# Design review of an antibody Fv against Lar

The target was the restriction alleviation protein Lar from Eubacteriales.

Target sequence, possibly a single domain: MKWLRNLESLSECDKVGSCPFCGSNDTGYNATKVNGDMGYVVIWCNECKKFYVISRAKITEKMKNSQDVPKGIF

Starting Fv, numbered sequentially along each chain: VH: EVQLVQSGAEVKKPGSSVKVSCKASGGNFRKYPISWVRQAPGQGLEWMGAIIPKFGYANYAQKFQGRVTITADESTSTAYMELSSLRSEDTAVYYCARDFPAPGDGYYWGQGTLVTVSS VL: NFMLTQPHSVSESPGKTVTISCTRSSGSIGSGPVQWYQQRPGSAPTTVIYEYNKRPSGVPDRFSGSIDSSSNSASLTISGLKTEDEADYYCQSDHGYLLGWIFGGGTKLTVL

In silico complex, binder last:
């Protein structure tokens, strides 16, 4: 719900975009393949530490900026 | 390919805690989420929570929030579920399951752990 | 969140076909992949269908799964019923986000 625009931006542009809770642009994601092209995606804000887990996602070739989840997000 | 082997049955007194283990063999423990499900005698399956071992991220069903803790140890490929403040209603078989399908095999389940809570 | 509703019990004769329904209360049935588990007494559940209609290797092809968007439901169909099919059957789905499984209430299949 609150991360919907971020998910759309990630899917289309490989960018999480602004945090929907605090407005910070300091955001990131991790995409992890589990089976073939399917896996999970974690998105987060580094400023307010809010995050979201997409537990069933297609990991596309456009997802080129995946990072390790920073300490402190969970 | 993947097996989930759980710790043995336990008998507990009300007010105590239980910690059930789930050891995975085969596959990549780090990236596969593990769910915990329980089943009281004669009742259905009830999801308790799950963990992604890679991140140590756990999420819990609201009913168990505050009483359940799910953890994972990558060095031993083992997930744990700890349920505190036990009551007789917590008497159940507790299962772990891999929370993502295996290619061609679907979802793997552990054999179950009976926890009996009685005076 | 949502609920998955199954009939409490179904029965049918050997050799016949039975269909067990799993109706989702809110949101689309197509939004979260549906699994079907078989559980015999005293045993752990085993997967008979995953991701709506996929059959694990070793599961007989007389087990099949489907969805129907108009009734917002998934179905498990077992043709050529055998006495060994007598078991409890659970459907399960998720939101596709924030780790969280939802189970149906279970269906006891009796083969008479």
């Amino acid at each position: 719900m609150k991360w919907l625009r971020n998910l759309e931006s990630l899917s289309e542009c490989d960018k999480v975009g602004s945090c929907p809770f605090c407005g910070s642009n300091d955001t990131g994601y991790n995409a992890t393949k589990v089976n073939g092209d399917m896996g999970y995606v974690v998105i987060w804000c580094n400023e307010c530490k809010k995050f979201y887990v997409i537990s069933r996602a297609k990991i596309t070739e456009k997802m080129k900026n995946s990072q390790d989840v920073p300490k402190g997000i969970f | 390919e993947v097996q989930l082997v759980q710790s043995g049955a336990e008998v507990k007194k009300p007010g105590s805690s239980v910690k059930v283990s789930c050891k995975a063999s085969g596959g990549n423990f780090r990236k596969y989420p593990i769910s915990w499900v329980r089943q009281a005698p004669g009742q259905g399956l009830e999801w308790m929570g799950a963990i992604i071992p890679k991140f140590g991220y756990a999420n819990y069903a609201q009913k168990f929030q505050g009483r359940v803790t799910i953890t994972a140890d990558e060095s031993t490929s083992t997930a744990y579920m700890e349920l505190s403040s036990l009551r007789s209603e917590d008497t159940a078989v507790y299962y772990c399951a891999r929370d993502f399908p295996a290619p061609g095999d679907g979802y793997y389940w552990g054999q179950g752990t009976l926890v009996t809570v009685s005076s | 969140n949502f609920m998955l509703t199954q009939p409490h019990s179904v029965s049918e004769s050997p050799g016949k076909t039975v269909t067990i329904s799993c109706t989702r209360s809110s949101g689309s049935i197509g939004s979260g992949p549906v699994q079907w588990y078989q559980q015999r007494p005293g045993s752990a559940p085993t997967t008979v269908i995953y991701e709506y209609n996929k059959r694990p290797s070793g599961v007989p092809d007389r087990f099949s799964g489907s969805i129907d968007s108009s009734s917002n439901s998934a179905s498990l169909t077992i043709s050529g019923l055998k006495t060994e099919d007598e078991a409890d059957y659970y459907c399960q789905s998720d939101h596709g986000y924030l780790l969280g499984w939802i189970f149906g209430g279970g269906t006891k299949l009796t083969v008479l």

All structures and binding effects here were predicted by a model, and none was measured.

## The heavy-chain loops and the edge of CDR-L3

The first variant combined VH K31→Y in CDR-H1 with VL G96→M in CDR-L3. K31 lay against target T32 and made a backbone hydrogen bond to target Y40, while G96 paired with the backbone of target S55. The predicted grip stayed about the same, and the starting design remained the reference, the best design so far. VH Y31 kept the T32 contact but lost the Y40 bond. VL M96 shifted its backbone pairing to target R56 and leaned on that residue, so gains and losses may have cancelled.

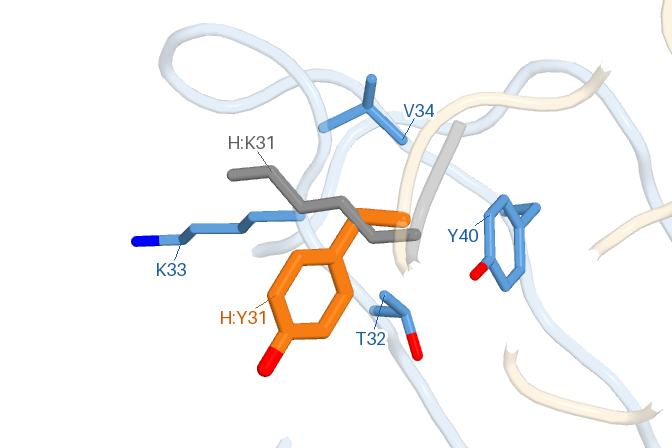
VH K31→Y near target T32, K33, V34 and Y40, with the old side chain gray, the new one orange and target residues blue. Here and below, any dashes link polar atoms that lie close in one sampled model; the text follows the consensus of the predictions, so the two can differ.

VH Y57→F in CDR-H2 was paired with VH A102→S in CDR-H3. Y57 covered target F51, V53 and F74, and A102 only grazed target N35. Per the model, the pair probably raised affinity, and this variant became the reference. Both new residues kept the old contacts, and VL L98 gained packing against target V53. Phenylalanine suited such a hydrophobic patch, but the contacts did not reveal which mutation helped.

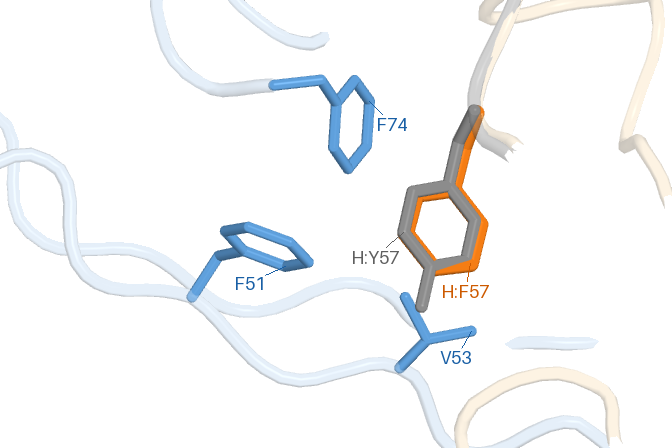
VH Y57→F beside target F51, V53 and F74.

VH S102→M then replaced the new serine at the fringe of target N35. The modelled interface was plausibly less stable, so serine stayed. Methionine also only brushed N35, leaving no contact change to explain the result. A long, nonpolar side chain may have been a burden where it found so little to cover.

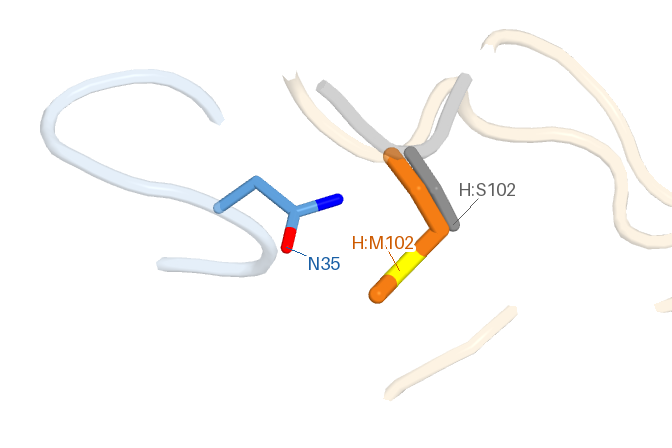
VH S102→M near target N35.

## CDR-H2 and CDR-H3 around target Y40 and V34

VH R30→D, F55→I and D99→Y came together. F55 sat among target N30, Y40, V42, V69 and F74, while R30 and D99 just reached target Y40 and R56, respectively. As for predicted binding, the Fv ended up far worse than the reference. VH D30 had no steady partner, I55 lost target N30 and V42, and Y99 pressed on target V34 and N35, hydrogen-bonding to the latter. The whole binder shifted, gaining light-chain contacts but giving up heavy-chain contacts with target T32, V34 and Y40. The bulky tyrosine may have driven that movement, though it was not tested alone.

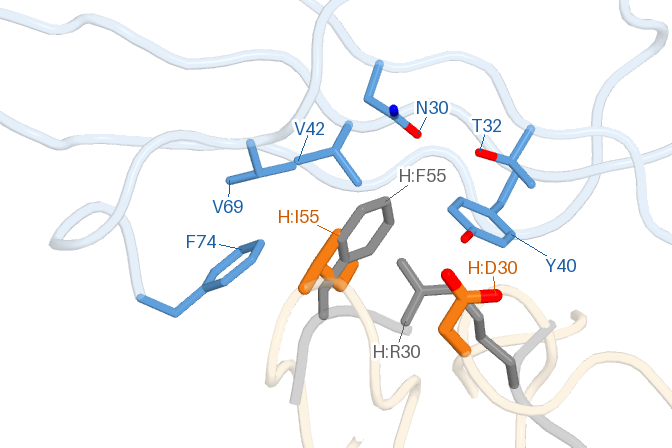
VH F55→I and R30→D with target N30, T32, Y40, V42, V69 and F74.

VH F55→Y changed the same site, alongside VH F100→I, where the ring had spanned target V34, N35, M38 and G39. Computed affinity was greatly diminished versus the reference. VH Y55 gained a hydrogen bond to target N30 but lost V42, and VH I100 reached only target V34 and G39. One polar bond apparently could not repay reduced packing at two sites.

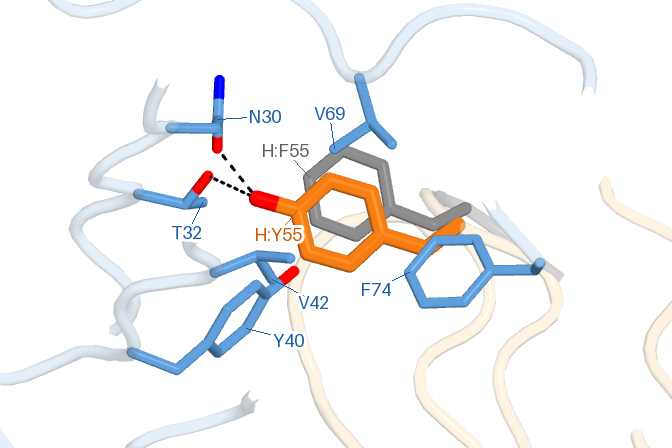
VH F55→Y among target N30, T32, Y40, V42, V69 and F74.

## The faces toward target T32 and S55–R56

The next variant carried VH K54→I, VH Y107→S and VL G96→Y. K54 had hydrogen-bonded to target T32, Y107 to target R56, and G96 to the backbone of target S55 and R56. These mutations loosened the predicted grip. All those bonds disappeared, and a new salt bridge from VH D99 to target R56 seemingly fell short of replacing them.

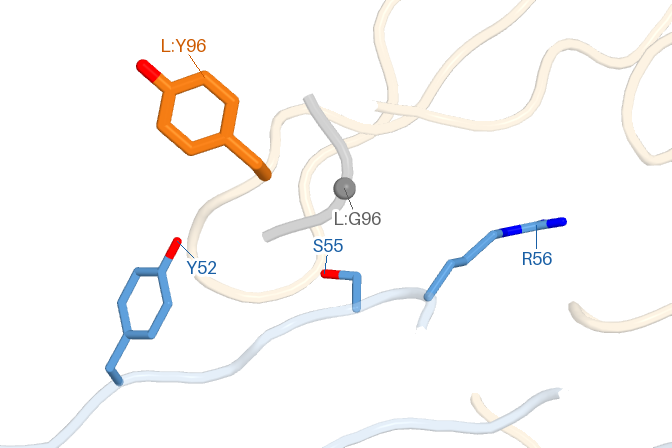
VL G96→Y near target Y52, S55 and R56.

VH K31→V and P33→F were tried with VL G96→Q. K31 had contacted target T32 and Y40, P33 rested on Y40, and G96 paired with target S55 and R56. The model indicated that the trio probably lowered affinity. VH F33 reached target S55 as well as Y40, but VH V31 lost the bond to Y40 and VL Q96 held no lasting contact. The missing backbone bonds may have outweighed the added packing.

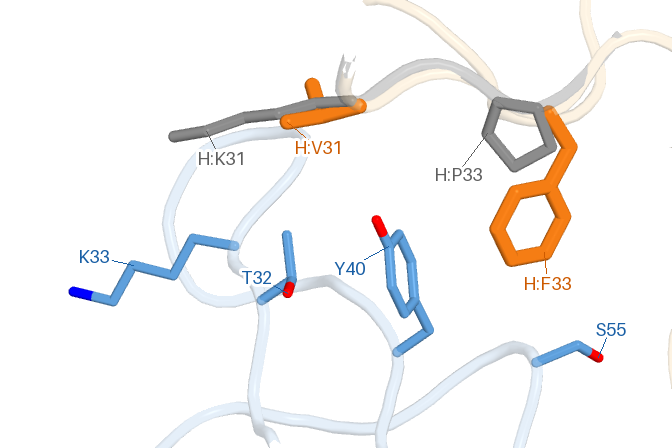
VH K31→V and P33→F with target T32, K33, Y40 and S55.

VH K31→N, beside target T32 and Y40, was combined with VH F55→Y and F100→I, again replacing the rings over target V42 and M38, respectively. The modelled interface was plausibly much less stable than the reference. VH N31 lost the Y40 bond, Y55 bonded to target N30 but left V42, and I100 lost target N35 and M38. The repeated outcome pointed to the shared pair of mutations without separating them.

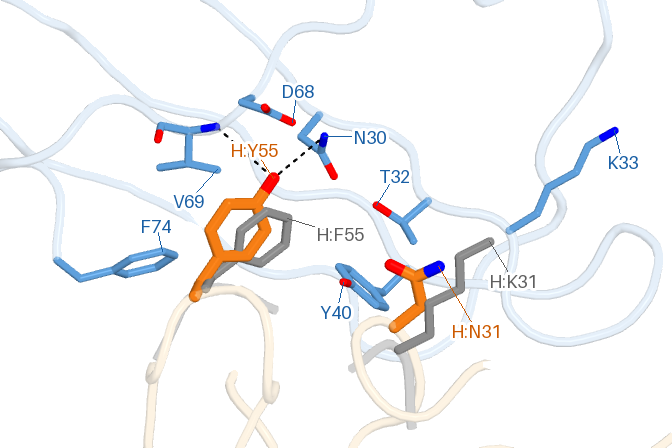
VH F55→Y and K31→N near target N30, T32, Y40, V69 and F74.

## CDR-H3 and CDR-L3 along target Y52–R56

VH D99→S and P101→L accompanied VL L98→I. D99 skimmed target R56, and P101 made a backbone hydrogen bond to target N35. L98 lay on target Y52 and V53 and paired with the V53 backbone. With these changes, the binder was expected to bind worse. VH S99 lost contact and L101 lost the N35 bond, while VL I98 kept its backbone pairing and added a bond to target S55 but no longer packed against V53. The bond from VH Y107 to target R56 also vanished, suggesting that CDR-H3 had been disturbed.

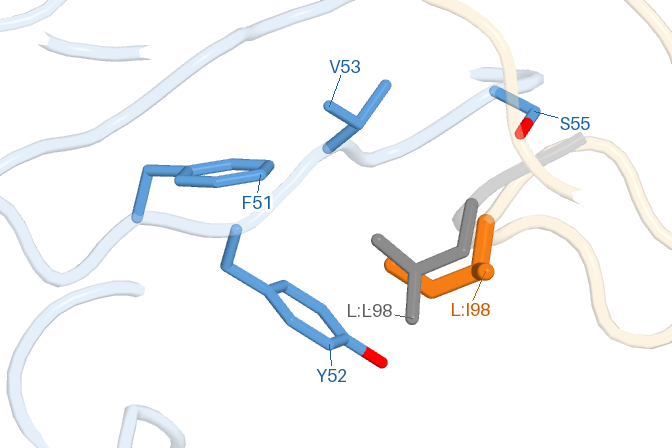
VL L98→I beside target F51, Y52, V53 and S55.

VH P33→D, VH Y107→N and VL Y97→R altered residues that met target Y40, R56 and Y52, respectively. Predicted affinity fell far below that of the reference. VH D33 and VL R97 added hydrogen bonds to their partners, but VH N107 let go of R56. The backbone pairings of VL G96 with target S55 and VL L98 with target V53 also broke. The new bonds probably could not compensate for loosening CDR-L3 from the target strand.

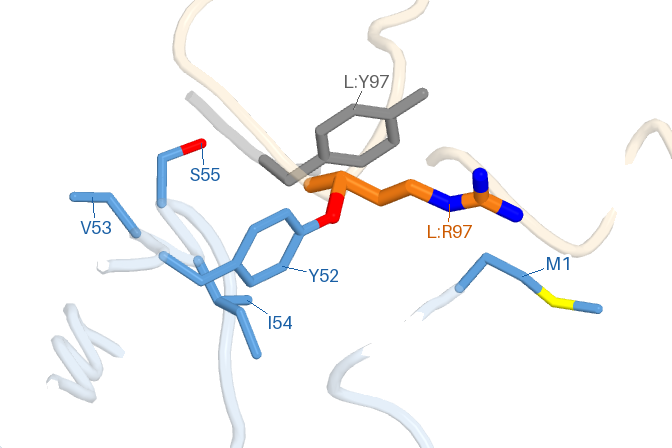
VL Y97→R with target M1, Y52, V53, I54 and S55.

## The hydrophobic patch at target F74 and the adjoining strand

VH F55→V, made alone, replaced the ring that touched target N30, Y40, V42, V69 and F74. It tightened the predicted grip, and the variant became the reference. Valine kept the nonpolar partners V42, V69 and F74. Elsewhere, VH K54 settled against target T32 and VH Y32 bonded to target N35, although VH K31, P33 and F100 each lost a contact. A compact hydrophobic side chain may have let neighbouring loops seat better. The similar isoleucine had fared badly, but only alongside other mutations.

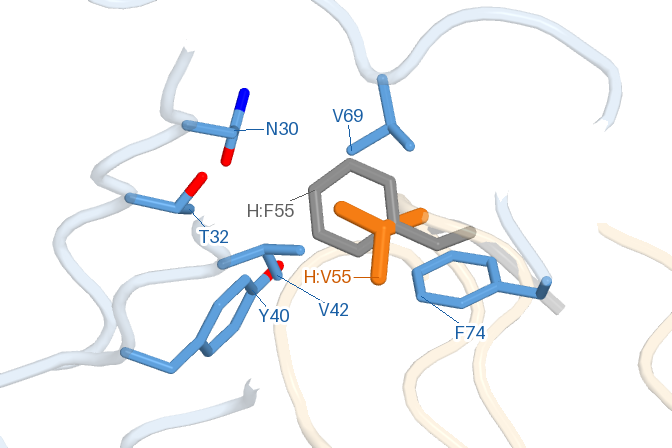
VH F55→V among target N30, T32, Y40, V42, V69 and F74.

VL Y97→A and L99→Q followed. Y97 had rested on target Y52, and L99 made a backbone hydrogen bond to target S55. As for this pair, modelled binding ended up far worse. VL A97 still touched Y52, but Q99 disengaged, and the intervening VL L98 lost its backbone bonds to target V53 and S55. The original side chains may have held the loop in shape for strand pairing.

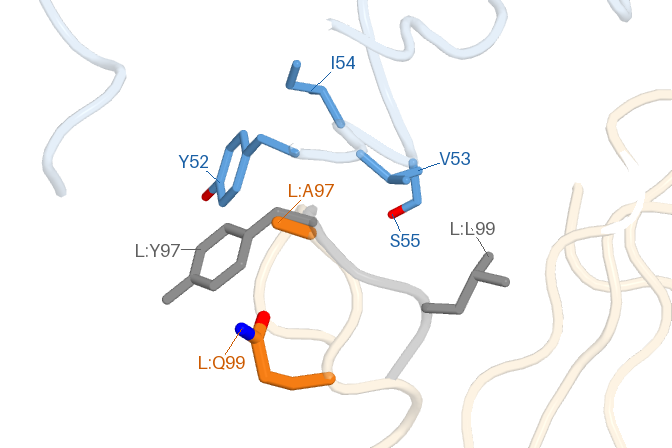
VL Y97→A and L99→Q along target Y52, V53, I54 and S55.

VL G96→R changed only the glycine paired with the backbone of target S55 and R56. Computed affinity was roughly retained, and the reference kept glycine. Arginine preserved both pairings and added packing against R56. Together with methionine, tyrosine and glutamine at this position, it suggested that a large side chain was tolerated as long as backbone pairing survived.

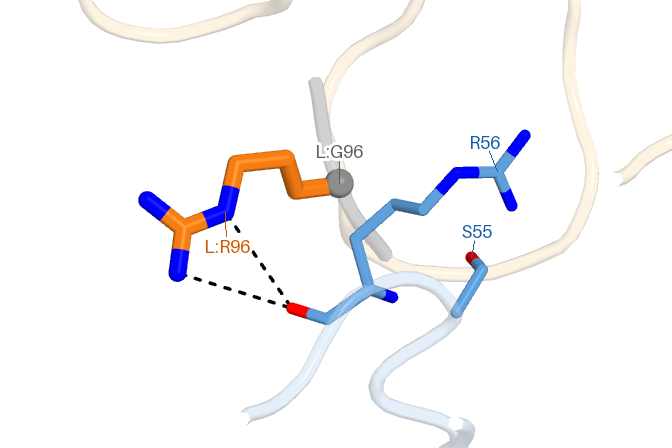
VL G96→R beside target S55 and R56.

VH I52→L and F57→Y were joined by VL L98→M. I52 had touched target Y40, F57 covered target F51, V53 and F74, and L98 engaged target Y52, V53 and S55. The predicted hold on the target grew tighter, and all three mutations were carried forward. VH L52 and Y57 kept the same partners. VL M98 lost the S55 bond but extended to target F51 while preserving the V53 pairing. VH P33 gained target V34 and Y40, and VH V55 traded target V42 for Y40. Broader hydrophobic packing was a likely cause, though no single mutation could be credited.

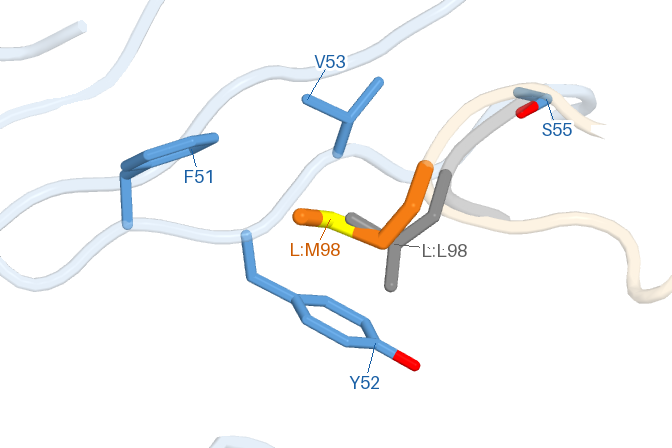
VL L98→M with target F51, Y52, V53 and S55.

VH Y57→L and Y107→D replaced the tyrosine over target F51, V53 and F74 and the one bonded to target R56. According to the model, they probably cut affinity sharply. VH L57 no longer reached V53, D107 had no steady contact, and VH P103 left target N35. Aspartate was perhaps too short to reach R56 despite its complementary charge, and leucine likely covered less of the patch than either aromatic ring.

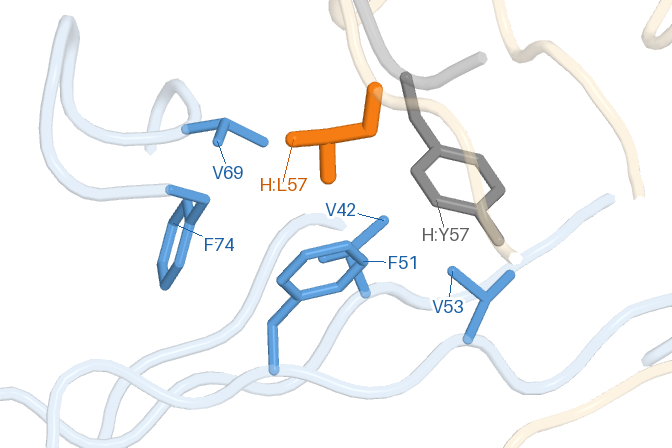
VH Y57→L near target V42, F51, V53, V69 and F74.

## The whole interface

The best design was the variant that introduced VH I52→L and VL L98→M and restored VH Y57, having inherited VH F55→V and A102→S. It was predicted to bind far better than the start, with a confidently modelled interface.

Its sequence was: VH: EVQLVQSGAEVKKPGSSVKVSCKASGGNFRKYPISWVRQAPGQGLEWMGAILPKVGYANYAQKFQGRVTITADESTSTAYMELSSLRSEDTAVYYCARDFPSPGDGYYWGQGTLVTVSS VL: NFMLTQPHSVSESPGKTVTISCTRSSGSIGSGPVQWYQQRPGSAPTTVIYEYNKRPSGVPDRFSGSIDSSSNSASLTISGLKTEDEADYYCQSDHGYMLGWIFGGGTKLTVL

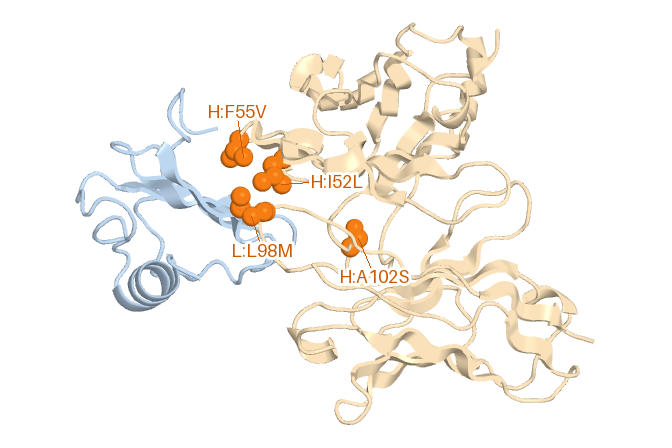
The final complex, with the target pale blue, the binder pale orange and side chains that differ from the start shown as orange spheres.

The predictions favored broad hydrophobic coverage of Lar. That meant a compact valine at VH 55 against target V69 and F74, an aromatic ring at VH 57 over target F51 and V53, and VH P33 and an aliphatic VH 52 on target Y40. VH F100 spanned target V34, M38 and G39. Hydrogen bonds from VH K54 to target T32 and VH Y107 to target R56 accompanied this packing, and every variant that lost the latter fared worse. In CDR-L3, the predictions favored intact backbone pairing with target V53 and S55, with methionine or leucine at VL 98 flanked by Y97 and L99.

They disfavored methionine at VH 102, the only loss isolated to one mutation. Evidence from combined mutations also argued against shortening VH Y107, pairing VH Y55 with I100, replacing VL Y97, or trading established packing and backbone bonds for new polar contacts.